Nanobody substitutions against a Roadblock/LAMTOR2 domain protein

The target is a bacterial Roadblock/LAMTOR2 domain-containing protein.

Target sequence: MYDEVHEILYELDRSKGVLGSLVVSEDGMLIASDLKVDMDEEVVAALGATIVRRFREALSRIGGDPFIEGFIEASGGNLLFSQAGPNVLIVLTERGINIGFARLKIEEARRKIEEVLK

Starting nanobody, numbered sequentially rather than by an antibody scheme: QVQLVESGGGLAKPGGSLRLSCVATGTDFPILVSGWYRQAPGKDRELVAEITSRGRINYADSVKGRFTISRDDAKNAVYLQMSDLKSEDTAVYYCNIDLIIPGRSGSVIRPYWGQGTRVTVSS

This is the structural model for those sequences.
Amino acid sequence: MYDEVHEILYELDRSKGVLGSLVVSEDGMLIASDLKVDMDEEVVAALGATIVRRFREALSRIGGDPFIEGFIEASGGNLLFSQAGPNVLIVLTERGINIGFARLKIEEARRKIEEVLK
Amino acid sequence: QVQLVESGGGLAKPGGSLRLSCVATGTDFPILVSGWYRQAPGKDRELVAEITSRGRINYADSVKGRFTISRDDAKNAVYLQMSDLKSEDTAVYYCNIDLIIPGRSGSVIRPYWGQGTRVTVSS
């Protein structure tokens, strides 16, 4: 199990401009990560989980639609969030990457992760 | 301490063969990916070949059909059989492994690199 999820992250992270990825549980616990930058994986996981929880709360207040994905653009890069069953796939990218292509690769990884971790 | 020990580099003639070896010591953690990268003078480091624990292999276009990567998990070793060597294969070759290491609540992929072994192909 751990090598299958990690292989999915490894393949995703080979995409040009991807700085790494993580899979986080609905409780905010790190399940797996592959970060190519010097960042604390547990801190990134906890922050990402907090952000997704805030998105879910906001959506609940305005109509209750389930969270599917999110995108944050900052001067140093991008954070992409994608729901994978009860878990969340978080991807860090460089600024200026082809977002359309990145989202296609992320959707492919999301589906595989959801299937492996059902 | 995880250490990668590379061997098998050296001088070869065009059309010749070399076999690179890399052994990882100081770890019992599983190796997710093993690979070889190379860097020629004045150029960026490039992937040559990699092999995953599930057996997926990827080669650079420039070496397909000439180089073969393999791994021996019992020895924590990865090999690169280089055949039909060309002058453009001259470079420092670096072993890379990615380990799956336990974190506080999950597991992480952590890369490790060897010091490099020089391959020179000249007539």

All structures and outcomes here are computed predictions, and none has been tested experimentally.

1. What does S53→D, in the binder's CDR2, do to the starting design? Prediction: Binding is expected to be weaker. Serine only grazes target D3, and with aspartate the complex has no reliable modelled arrangement. A negative charge beside this acidic target helix may be repelled. The starting design remains the incumbent, the best design so far.

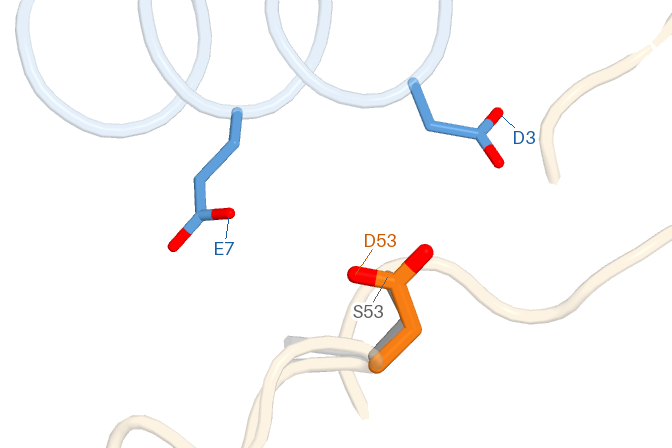
S53→D near target D3 and E7, with the old side chain gray, the new one orange and target residues blue. These views use one predicted model apiece and draw its polar contacts as dashes; the description keeps to bonds found in a majority of the models.

2. How does the binder fare with D28→T in CDR1? Prediction: Computed binding is about the same. Neither aspartate nor threonine keeps a lasting contact with the target, which probably explains why removing this negative charge matters so little. The substitution is not carried forward.

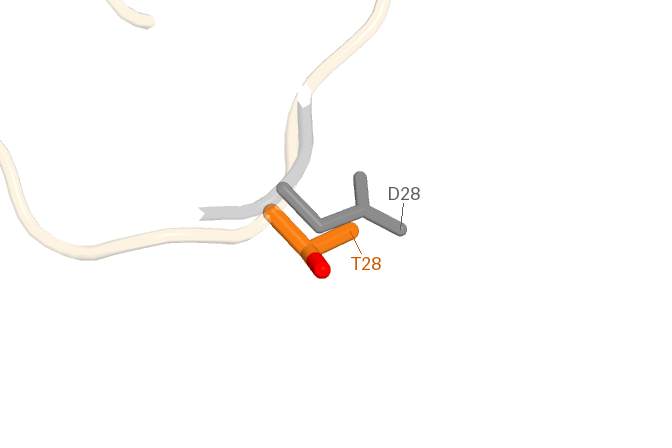
D28→T, with no target residue close enough to be drawn.

3. What follows from P30→F, also in CDR1? Prediction: Modelled binding weakens. Proline has no stable target contact, and the phenylalanine variant cannot be placed on the target with confidence. The large ring or a change in loop shape could be responsible, but the contacts do not settle it. The binder keeps P30.

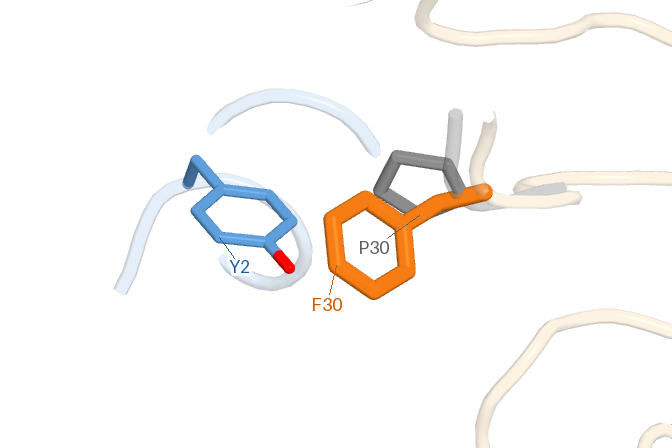
P30→F near target Y2, with the variant laid onto the earlier design's pose.

4. In CDR3, what is the effect of S107→T? Prediction: Predicted binding is weaker. Binder S107 hydrogen bonds to target H6 through both side chain and backbone, and pairs its backbone with those of target strand residues I31 and S33. Threonine retains a hydroxyl, yet yields no dependable pose. Its extra methyl group may be hard to fit between helix and strand. Serine stays.

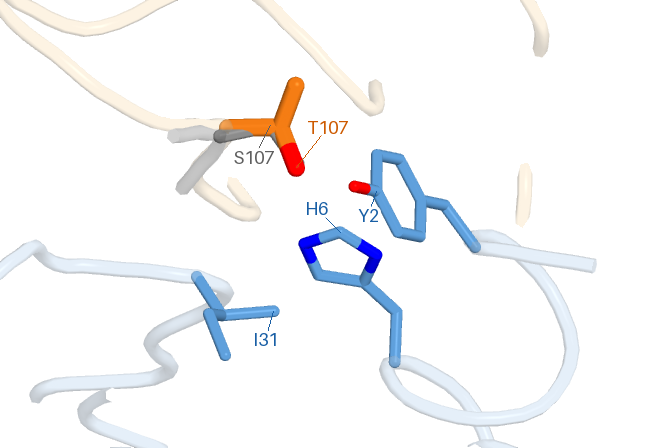
S107→T with target Y2, H6 and I31.

5. How does G103→R, in CDR3, compare with the incumbent? Prediction: The variant has much stronger predicted binding. Glycine merely brushes target E42, whereas arginine forms a salt bridge with target E41. Elsewhere, binder V108 comes to rest against target S33, while binder S105 loses its hydrogen bonds to target E42. A long, positive side chain suits this pair of glutamates and plausibly outweighs that loss. The R103 design becomes the incumbent.

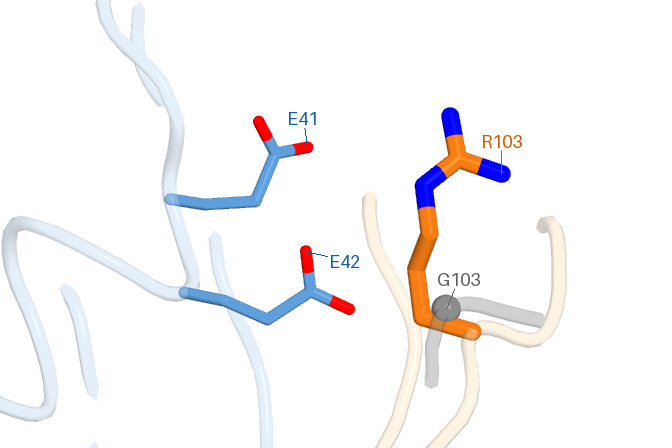
G103→R beside target E41 and E42.

6. What happens with D98→H, near the start of CDR3? Prediction: Binding is computed to be stronger. Aspartate makes only glancing contact with target Y10, while histidine lies against it. An imidazole ring is probably a better partner for tyrosine than a carboxylate is, and shedding a negative charge may also help on this acidic surface. H98 joins R103 in the incumbent.

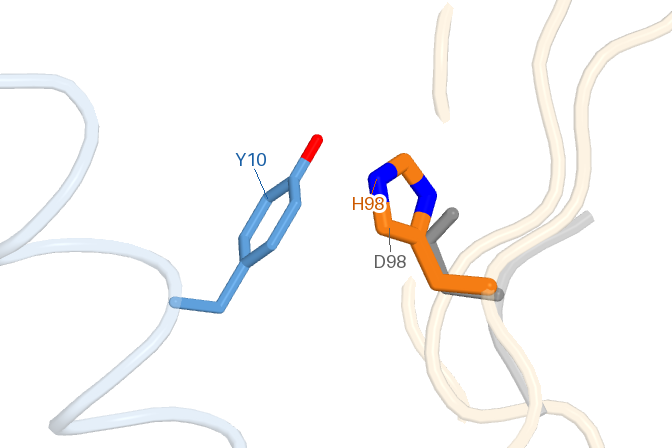
D98→H beside target Y10.

7. Where does S105→L, in CDR3, leave the design? Prediction: It leaves predicted binding much weaker. Both residues sit against target M29, but only serine hydrogen bonds to the backbone of target L30. Leucine has no side-chain group that can make this bond, and its larger hydrophobic surface apparently does not compensate. The incumbent retains S105.

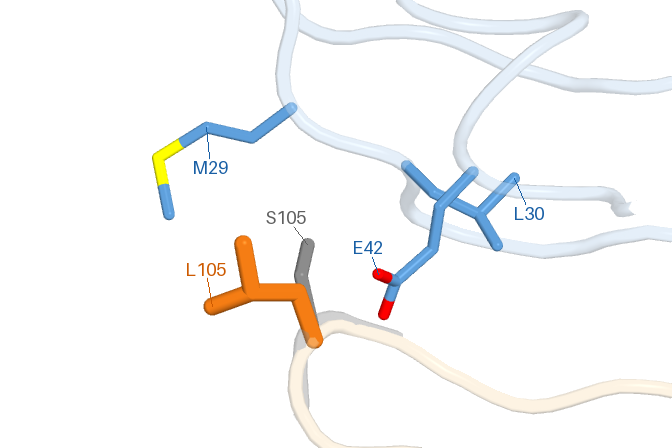
S105→L with target M29, L30 and E42.

8. What comes of G106→Q, at the next CDR3 position? Prediction: Modelled binding is far weaker. Glycine makes a backbone-to-backbone hydrogen bond with target L30. Glutamine instead presses against that residue and hydrogen bonds to target E42. Binder S105 loses its contacts with target M29 and L30, and binder S107 now bonds to target H6 through its backbone rather than its side chain. The added side chain seems to displace the loop, and G106 is kept.

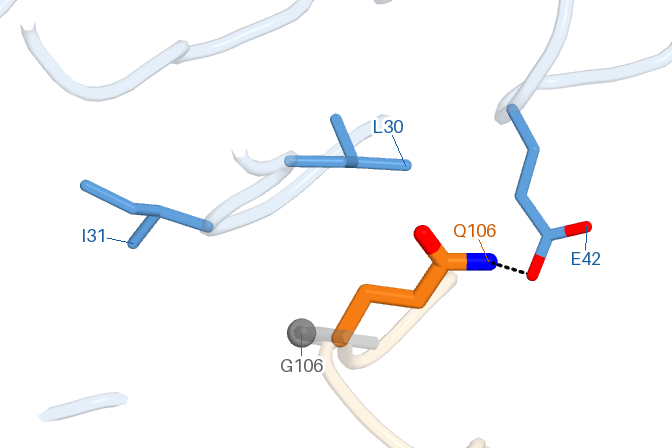
G106→Q with target L30, I31 and E42.

9. How does the design respond to I109→Y in CDR3? Prediction: Expected binding becomes much weaker. Isoleucine rests against target H6 and D34 and shares a backbone hydrogen bond with target S33. Tyrosine keeps all of these, reaches target Y10 and adds a hydrogen bond to target D34. The contacts alone do not explain the loss, though accommodating so large a ring may strain the fit. The incumbent is unchanged.

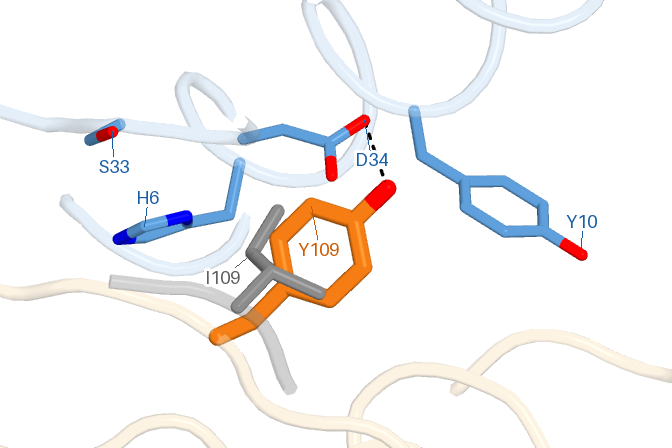
I109→Y among target H6, Y10, S33 and D34.

10. What does I100→P do in CDR3? Prediction: This round gives far weaker computed binding. Isoleucine lies against target D3 and H6, whereas proline scarcely reaches the histidine. Binder L32 also loses its contact with target E7. The likely cost is poorer packing along the target helix, and proline's constrained backbone could add to it. I100 stays.

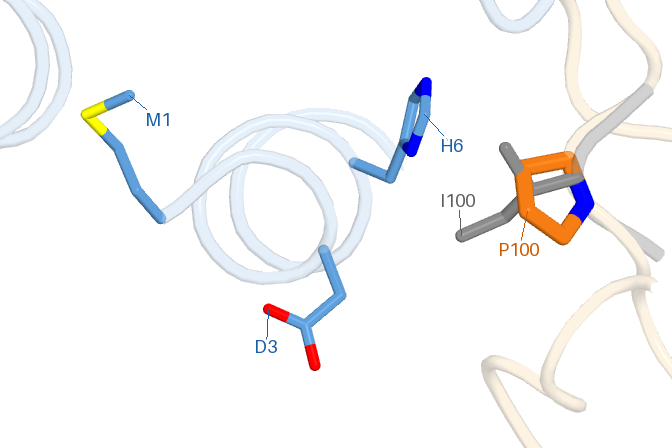
I100→P near target M1, D3 and H6.

11. What is the outcome of G106→A in CDR3? Prediction: Binding is predicted to be much weaker. Alanine touches target L30 and I31 but gives up glycine's backbone hydrogen bond to L30. As with glutamine in round 8, binder S105 loses its hold on target M29 and L30. That even a methyl group does this suggests the loop needs glycine's small size or its unusual backbone angles. Glycine remains.

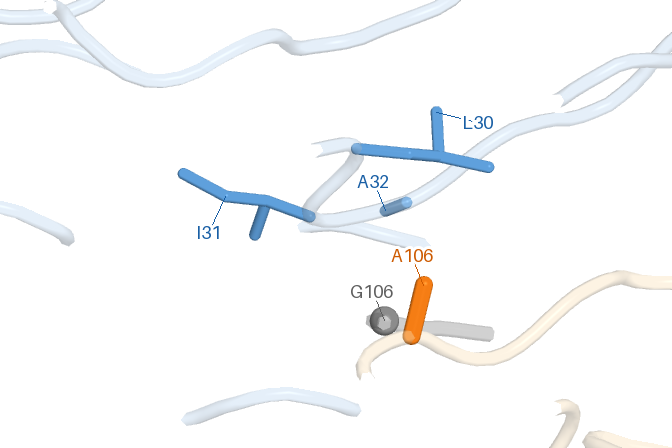
G106→A with target L30, I31 and A32.

12. How does the charge reversal E50→R, in CDR2, turn out? Prediction: The result is weaker modelled binding. Glutamate sits near the like charge of target E11, but it also forms a salt bridge with target R14 and both contacts and hydrogen bonds to target Y10. Arginine preserves only the packing with that tyrosine. Losing the polar bonds probably costs more than relieving the repulsion gains, so the binder keeps E50.

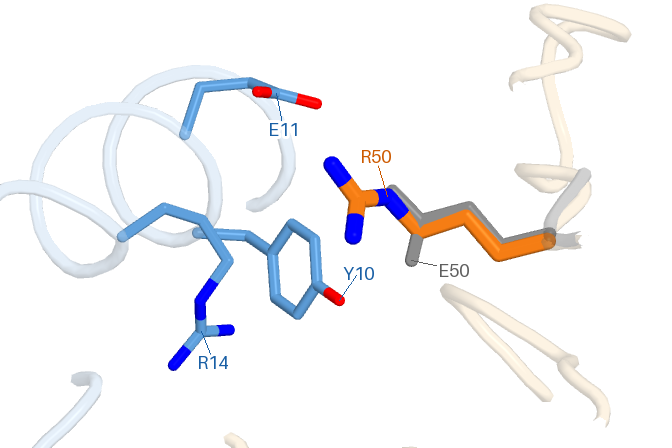
E50→R with target Y10, E11 and R14.

13. What about I100→G in CDR3? Prediction: Computed binding weakens sharply. Glycine has no persistent target contact, so isoleucine's packing against target D3 and H6 disappears, and binder L32 again parts from target E7. Since flexible glycine and rigid proline both fare badly, the missing isoleucine side chain is the simplest shared explanation. The incumbent stands.

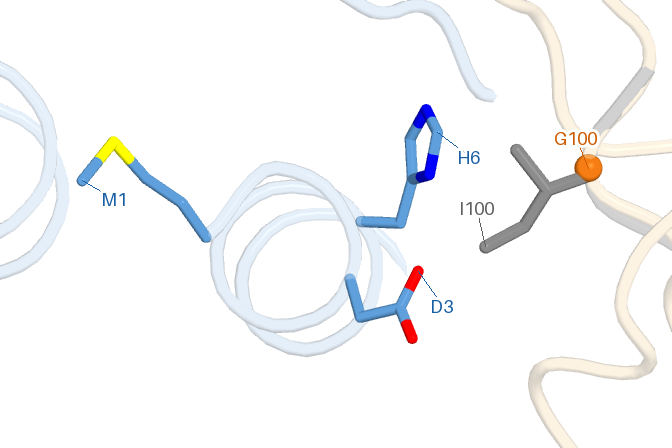
I100→G near target M1, D3 and H6.

14. What is the effect of T52→S in CDR2? Prediction: Predicted binding is essentially unchanged. Threonine both hydrogen bonds to target E7 and packs against it, while serine makes the hydrogen bond alone. This suggests that the methyl group contributes little, although the round does not test removing the hydroxyl. T52 is retained.

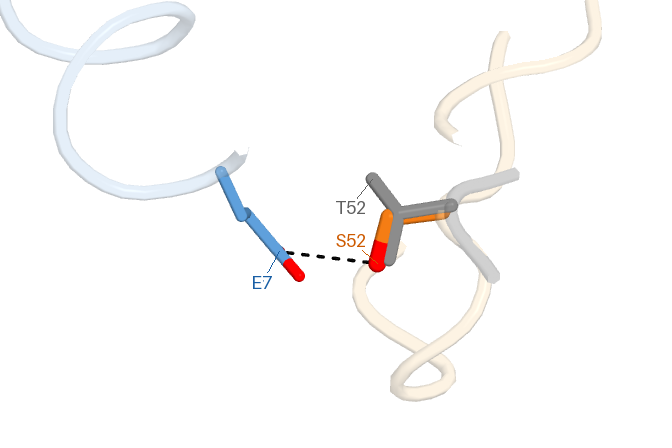
T52→S beside target E7.

15. How does the binder fare with S107→V in CDR3? Prediction: Its expected binding is far weaker. In the incumbent, serine hydrogen bonds to target H6 and pairs with the backbone of target I31 and S33. With valine, the binder's placement becomes uncertain. Valine branches close to the backbone, like threonine in round 4, and also lacks a hydroxyl, so crowding and a lost hydrogen bond may both contribute. S107 stays.

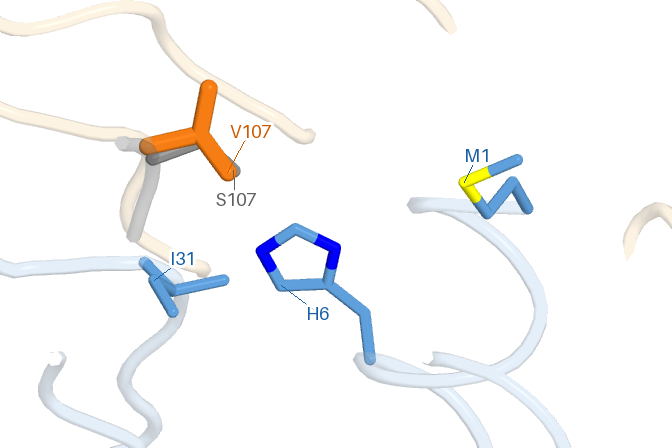
S107→V with target M1, H6 and I31.

16. What follows from R104→K in CDR3? Prediction: Modelled binding holds roughly level. In the incumbent, arginine only skims target E42, and lysine does the same. Exchanging one long, positive side chain for another at such a marginal contact probably alters little. The incumbent keeps R104.

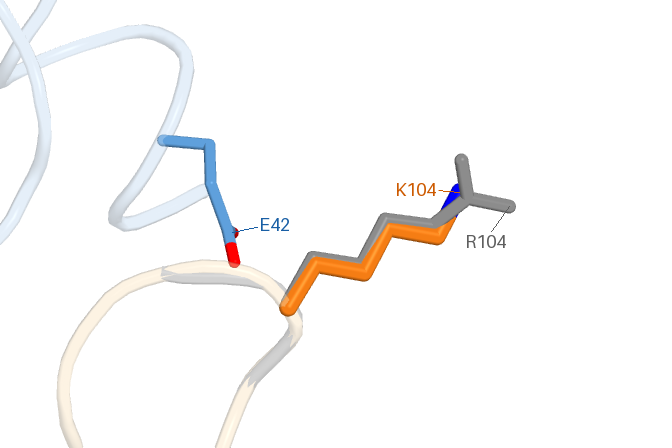
R104→K beside target E42.

17. How does P30→N, in CDR1, compare with the incumbent? Prediction: The two are about equal in predicted binding. Asparagine gains a hydrogen bond to target D3 where proline has no lasting contact, but that bond may simply replace one to water. Proline is evidently dispensable, so the loss in round 3 more likely reflects phenylalanine's bulk or hydrophobicity. The substitution is not adopted.

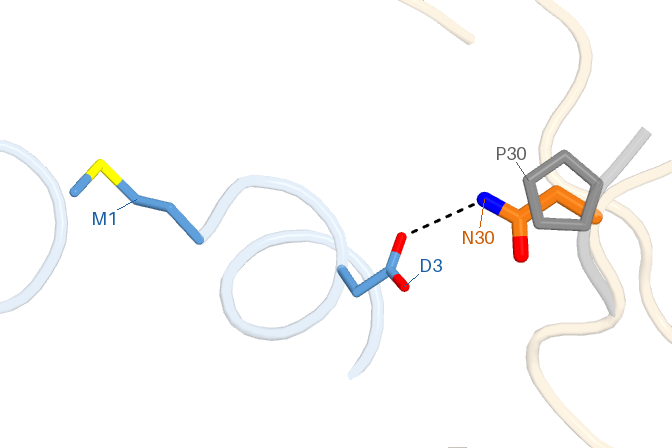
P30→N near target M1 and D3.

18. What happens with I109→T in CDR3? Prediction: Binding is modelled as stronger. Threonine keeps the packing against target H6 and the backbone pairing with target S33. It replaces packing against target D34 with a hydrogen bond, and its side chain also bonds to the backbone of target S33. Binder R103 gains contact with target E42, and the backbone of binder S107 gains a hydrogen bond to target H6. Tyrosine also bonds to target D34 in round 9, so the advantage probably lies in supplying a hydroxyl on a compact side chain. T109 is carried forward.

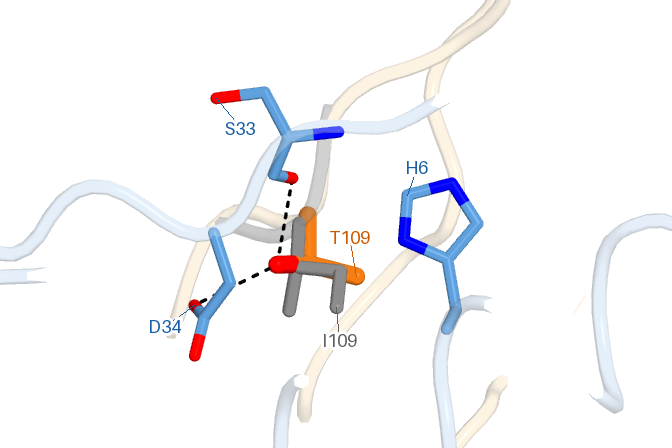
I109→T with target H6, S33 and D34.

The best design overall is G103→R + D98→H + I109→T, with a confidently modelled interface and much stronger predicted binding than the starting nanobody.

Final sequence: QVQLVESGGGLAKPGGSLRLSCVATGTDFPILVSGWYRQAPGKDRELVAEITSRGRINYADSVKGRFTISRDDAKNAVYLQMSDLKSEDTAVYYCNIHLIIPRRSGSVTRPYWGQGTRVTVSS

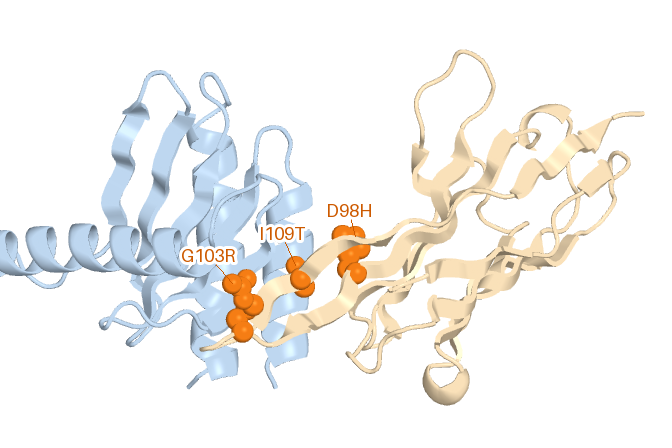
The whole final complex, with the target pale blue, the binder pale orange and the side chains that differ from the start as orange spheres.

The predictions favor a CDR3 that runs closely along target M29 to D34, with compact side chains at key positions. Binder S105 bonds to the target backbone through its hydroxyl, G106 and S107 do so through their own backbones, and T109 does both. Leucine at binder position 105, alanine or glutamine at 106, threonine or valine at 107 and tyrosine at 109 all weaken predicted binding, even where they add contacts.

Along the target helix from D3 to R14, the predictions favor isoleucine at binder position 100 against target D3 and H6, histidine at 98 against target Y10, and glutamate at 50 for target Y10 and R14. Either threonine or serine at binder position 52 can partner target E7. Proline or glycine at binder position 100, aspartate at 53 and phenylalanine at 30 are best avoided.

The favored charges follow the local surface. Binder R103 and R110 meet the acidic patch at target E41 and E42, and binder R54 and R56 pair with target E4 and E7, though of these only position 103 is tested. Positive charge is not favored everywhere: opposite target R14, predicted binding is stronger when the binder keeps its glutamate.